# Side-chain choices in a minibinder for a GntR family regulator

The target is a GntR family transcriptional regulator from Actinomycetes: MFDDTRPIFLQLADRVANDVLRGVYEEEQQVPSTNELAAYLRINPATAGKALNRLVDAGVLYKKRGIGMFVSTGAKALIADERQQAFVDRYVVPLIAEAGTLGLSTPDIVRLIEQKAKESAQ

The starting design is an 88-residue minibinder: DEEEEEELSPAVRKVLRKAKRFLRRFFRRNPGEDPKKALKKAFGKVKRMFNRARERSPDPEQVRRGKRIAFRFLVRMIRRYRERQAAQ

The binder's helices 3 and 4 face a site that includes the target's Asp57 and Ala58, strand residue Tyr62, loop residues Glu28, Thr73 and Gly74, and a helix running through Ala77, Leu78, Asp81, Gln85 and Asp89. All structures and binding outcomes here are computed, with no affinity measurements behind them.

Each candidate makes one substitution in the template, meaning the best binder so far.

## Helix 3

Lys36 has no steady contact with the target. Is binding impaired by glutamate in place of Lys36?

Prediction: Yes, severely. The complex can no longer be modelled with confidence. The target's Glu27 lies nearby, so reversing the charge may turn a loose attraction into repulsion.

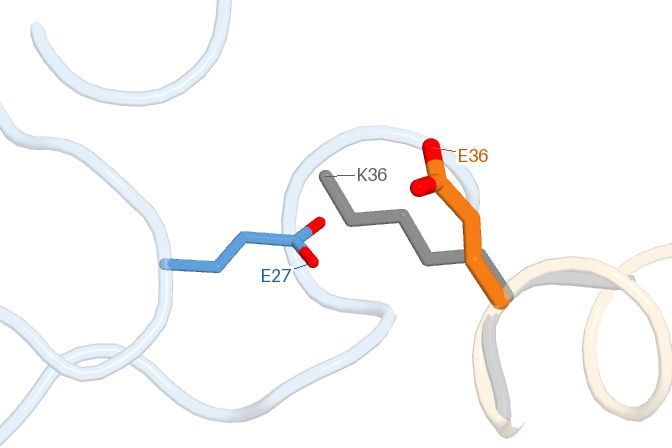
Glutamate in place of Lys36 near target Glu27, with the old side chain gray, the new one orange and target residues blue. In every panel, a dashed line is a polar contact in that particular model; the text follows the consensus of the predictions, so the two can differ.

Phe43 rests against the target's Ala77 and Asp81. What would you anticipate from leucine in place of Phe43?

Prediction: A steep decline in binding, with no reliable docking. Leucine is hydrophobic too, but probably cannot cover the target helix as a flat ring does.

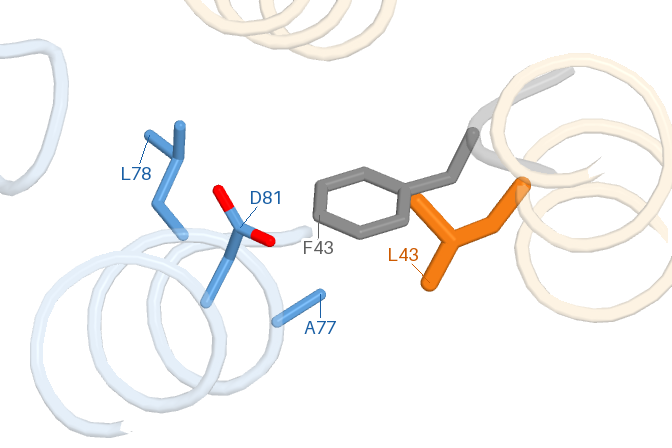
Leucine in place of Phe43, with target Ala77, Leu78 and Asp81.

The binder's Arg54 makes no lasting target contact. With alanine in place of Arg54, does the candidate bind less or more avidly than the template?

Prediction: About equally avidly. Alanine makes no lasting contact either, suggesting that this position contributes little. The template keeps arginine.

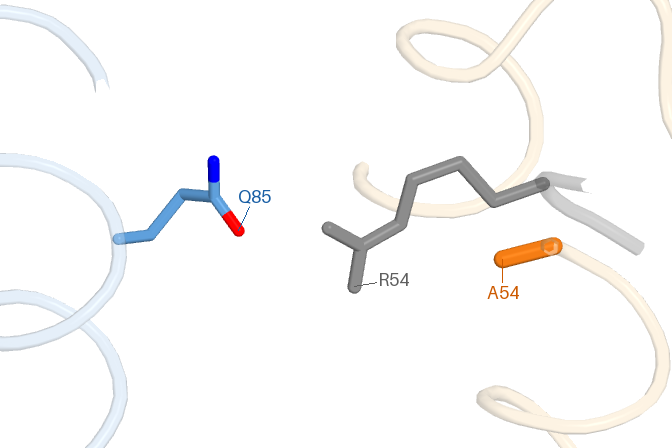
Alanine in place of the binder's Arg54, with target Gln85.

## The middle of helix 4

Arg72 hydrogen-bonds to the backbone of target Asp57 and leans on target Ala58. Gain, loss or no change from histidine in place of Arg72?

Prediction: A large loss, leaving the binder's placement uncertain. Histidine is shorter and mostly uncharged, so it likely cannot reproduce arginine's bond to the backbone.

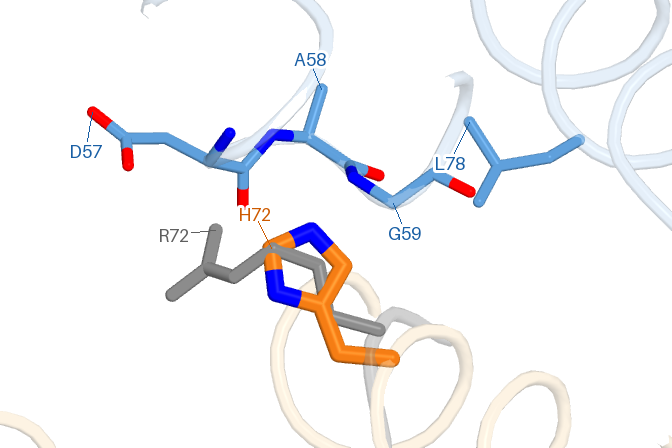
Histidine in place of Arg72, with target Asp57, Ala58, Gly59 and Leu78.

Val75 only grazes the target's Gly59, Ser72, Thr73, Gly74 and Leu78. Would glycine in place of Val75 make binding worse or better?

Prediction: Much worse, and no convincing complex emerges. Several light contacts may add up to a useful fit, and glycine also tends to destabilize helices.

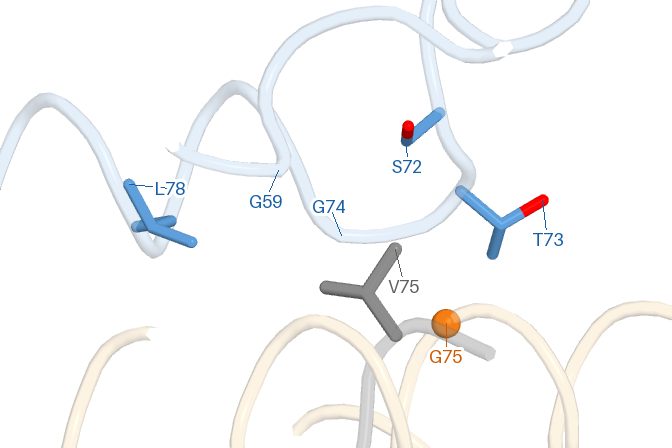
Glycine in place of Val75, with target Gly59, Ser72, Thr73, Gly74 and Leu78.

## Facing the target's Ala77

Phe43 still lies on the target's Ala77 and Asp81. Is binding impaired by tryptophan in place of Phe43?

Prediction: Yes, badly, with no dependable binding arrangement. Since both the smaller leucine and the larger tryptophan fare poorly, the space seems closely matched to phenylalanine.

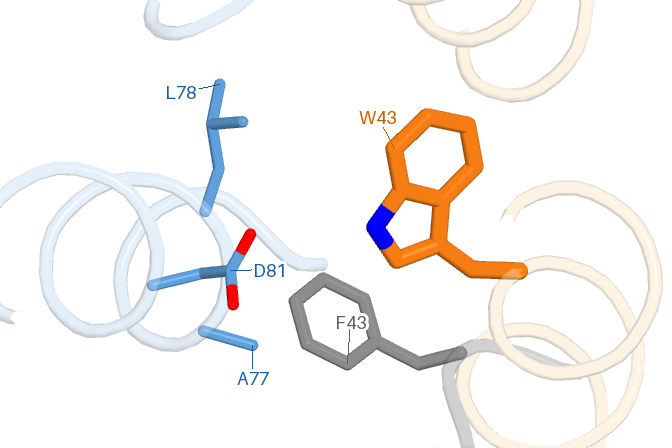
Tryptophan in place of Phe43, with target Ala77, Leu78 and Asp81.

## Along helix 4

Arg79 lies against the target's Tyr62. What would you expect from isoleucine in place of Arg79?

Prediction: A sharp decline, and the docking becomes unreliable. Arginine can lay its long chain and flat, charged tip against an aromatic ring, which short, branched isoleucine probably cannot match.

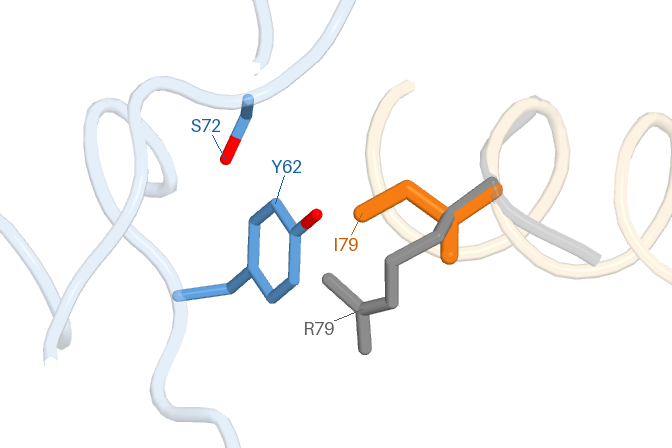
Isoleucine in place of Arg79, overlaid on the template's pose, with target Tyr62 and Ser72.

Lys67 forms a salt bridge with the target's Asp81. Does isoleucine in place of Lys67 make the candidate bind less or more avidly?

Prediction: Far less avidly, with no well-defined complex. A hydrocarbon side chain cannot form the salt bridge, and may leave the aspartate's charge poorly compensated.

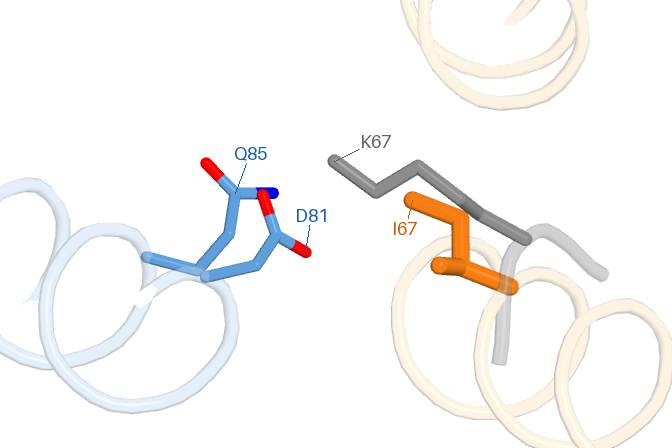
Isoleucine in place of Lys67, with target Asp81 and Gln85.

Ile78 touches the target's Thr73. Gain, loss or no change from valine in place of Ile78?

Prediction: Gain. Valine keeps the Thr73 contact with one carbon fewer. It may sit more comfortably against the loop, though the contacts alone do not explain the improvement. Val78 joins the template.

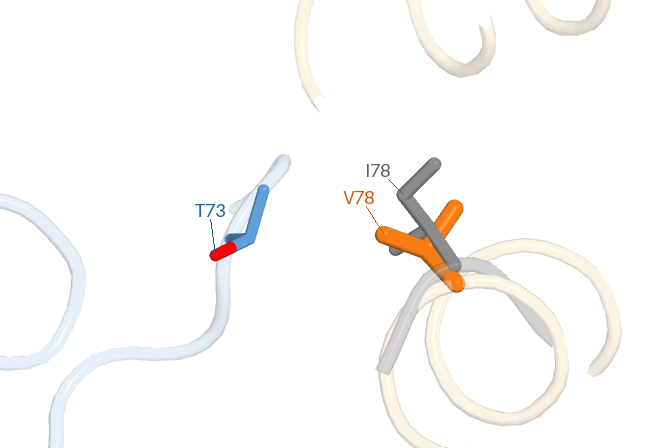
Valine in place of Ile78, with target Thr73.

Arg82 presses against the target's Glu28 and Thr73 and forms a salt bridge with Glu28. Would methionine in place of Arg82 make binding worse or better?

Prediction: Much worse, and the binder has no secure placement. Methionine is long and flexible but neutral, which points to the lost charge pairing.

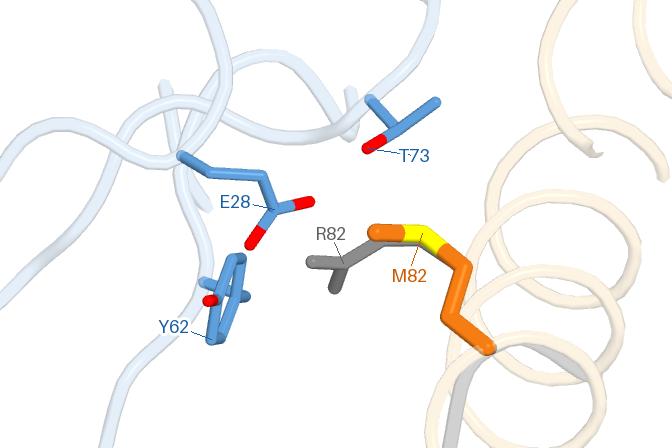
Methionine in place of Arg82, with target Glu28, Tyr62 and Thr73.

Lys67 remains paired with the target's Asp81. Is binding impaired by leucine in place of Lys67?

Prediction: Yes, heavily, and the complex is again uncertain. Leucine suits helices better than isoleucine does, so their shared lack of charge is the likelier problem.

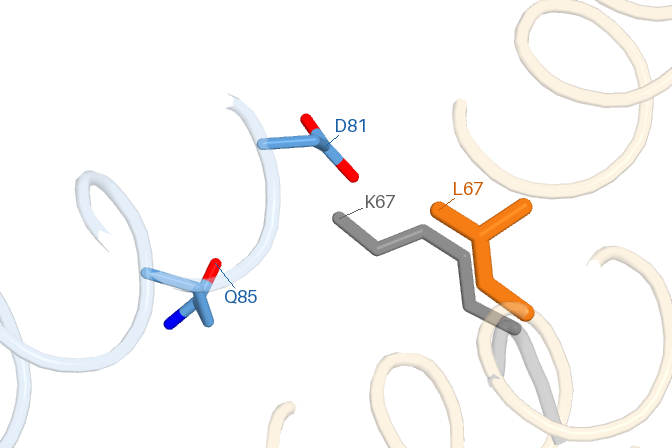
Leucine in place of Lys67, with target Asp81 and Gln85.

Arg82 still meets the target's Glu28 and Thr73. What would you anticipate from phenylalanine in place of Arg82?

Prediction: A large decline, without a trustworthy docking. Neither a ring nor methionine's flexible chain replaces arginine, consistent with Glu28 needing a positive partner.

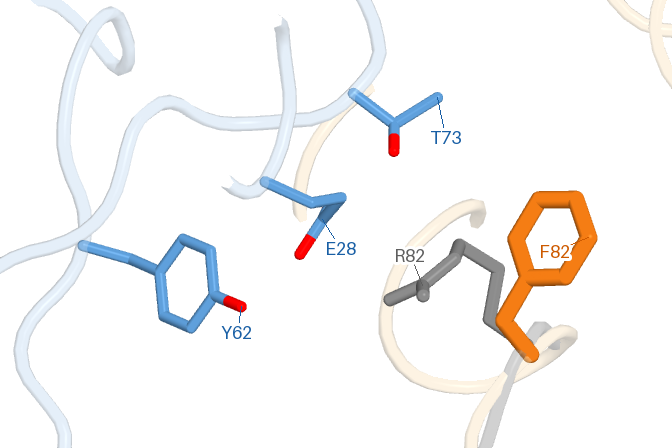
Phenylalanine in place of Arg82, overlaid on the template's pose, with target Glu28, Tyr62 and Thr73.

## Where helix 3 meets the target helix

Lys47 makes another salt bridge to the target's Asp81. With valine in place of Lys47, does the candidate bind less or more avidly?

Prediction: Far less avidly, and no clear binding position emerges. Valine gives up charge, reach and some helix stability, any of which could matter.

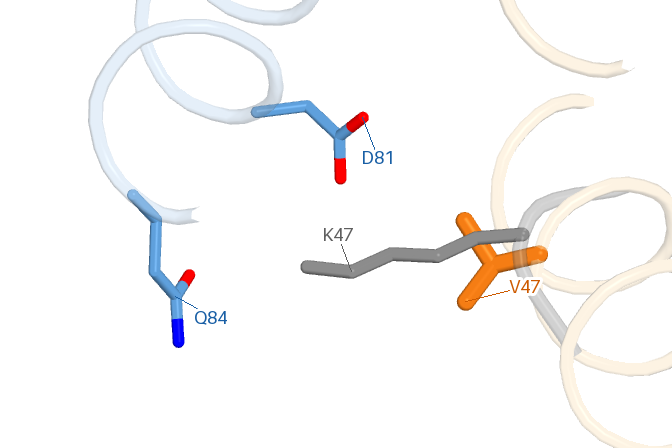
Valine in place of Lys47, with target Asp81 and Gln84.

In the current template, Leu39 sits against the target's Thr73 and Gly74. Gain, loss or no change from phenylalanine in place of Leu39?

Prediction: Gain. The ring keeps Gly74, gives up Thr73 and reaches Ala77 and Leu78. Glycine's lack of a side chain probably leaves room for this broader hydrophobic contact.

Elsewhere, the binder's Lys47, Arg72 and Val75 gain packing against target Asp81, Asp57 and Ser72, respectively. Its Arg64, Phe71 and Arg72 lose packing against target Gln85, Asp81 and Ala58, in that order. Phe39 is carried forward alongside Val78.

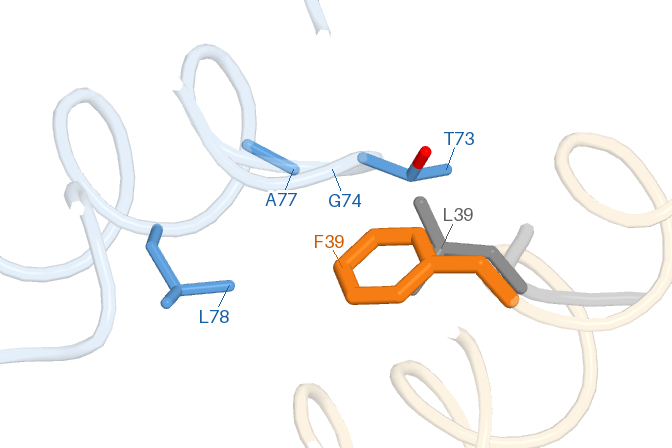
Phenylalanine in place of Leu39, with target Thr73, Gly74, Ala77 and Leu78.

## The N-terminal loop

Ser9 has no persistent target contact. Would aspartate in place of Ser9 make binding worse or better?

Prediction: Neither, to any clear degree. Aspartate also stays clear of the target, presumably too far away for its charge to matter. Serine stays.

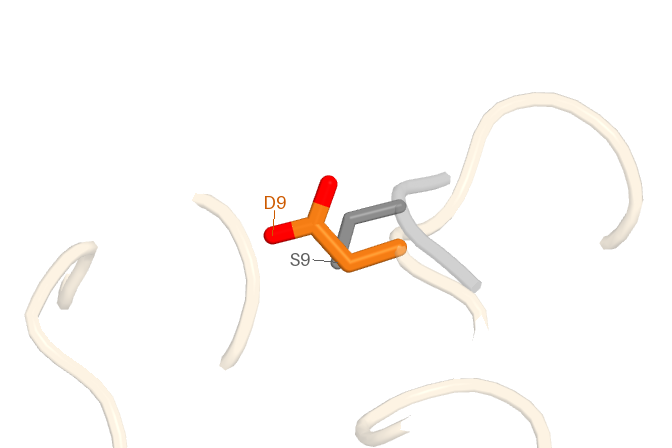
Aspartate in place of Ser9, with no target residue close enough to be drawn.

## Facing the target's Leu78

Phe71 now rests on the target's Leu78. Is binding impaired by asparagine in place of Phe71?

Prediction: Not at all; it is enhanced. Asparagine still touches Leu78. The binder's Lys36 now packs against target Glu27, and its Arg68 gains a salt bridge to target Glu82, while also approaching the like-charged target Arg54. The binder's Phe39 loses target Ala77, and its Lys47 loses the salt bridge to target Asp81 but stays in contact.

Removing the bulky ring may let the helices settle into a better overall fit. Asn71 joins the template.

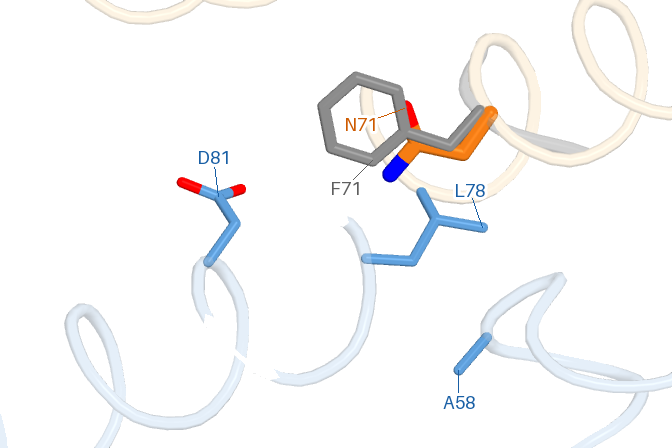
Asparagine in place of Phe71, with target Ala58, Leu78 and Asp81.

## What the target wants from a binder

The best design combines Phe39, Asn71 and Val78. It is predicted to bind far better than the starting design, through a confidently modelled interface.

Its sequence is: DEEEEEELSPAVRKVLRKAKRFLRRFFRRNPGEDPKKAFKKAFGKVKRMFNRARERSPDPEQVRRGKRIANRFLVRMVRRYRERQAAQ

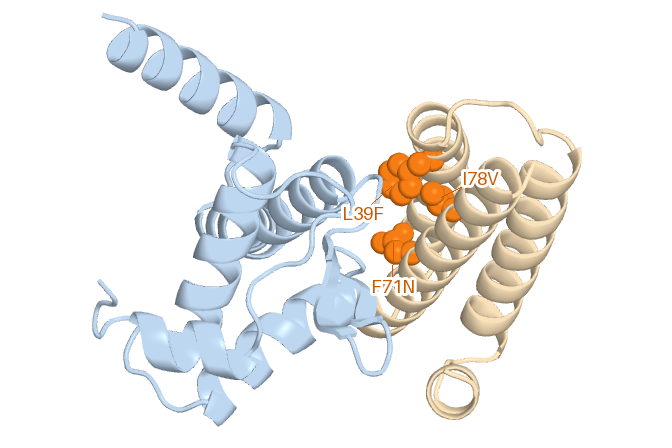
The whole final complex, with the target pale blue, the binder pale orange and side chains that differ from the start as orange spheres.

The predictions favor a closely fitted center. The binder's Phe39 covers target Gly74 and Leu78, while its Phe43 covers target Ala77, Leu78 and Asp81. Smaller side chains suit helix 4 here: Asn71 against target Leu78, Val75 against target Gly59, Tyr62 and Ser72, and Val78 against target Thr73.

Around that center, they favor long, positive side chains. The binder's Lys36 pairs with target Glu27, Lys67 with target Asp81, and Arg82 with target Glu28. Its Arg72 bonds to the backbone of target Asp57, Arg79 lies on target Tyr62, and Lys47 touches target Asp81. The binder's Arg64 and Arg68 add salt bridges to target Asp89 and Glu82, although neither is tested by substitution.

The predictions argue against glutamate at binder position 36, leucine or tryptophan at 43, histidine at 72, glycine at 75, and the hydrophobic replacements tried at 47, 67, 79 and 82. Binder positions 9 and 54 appear tolerant, each on the evidence of one substitution.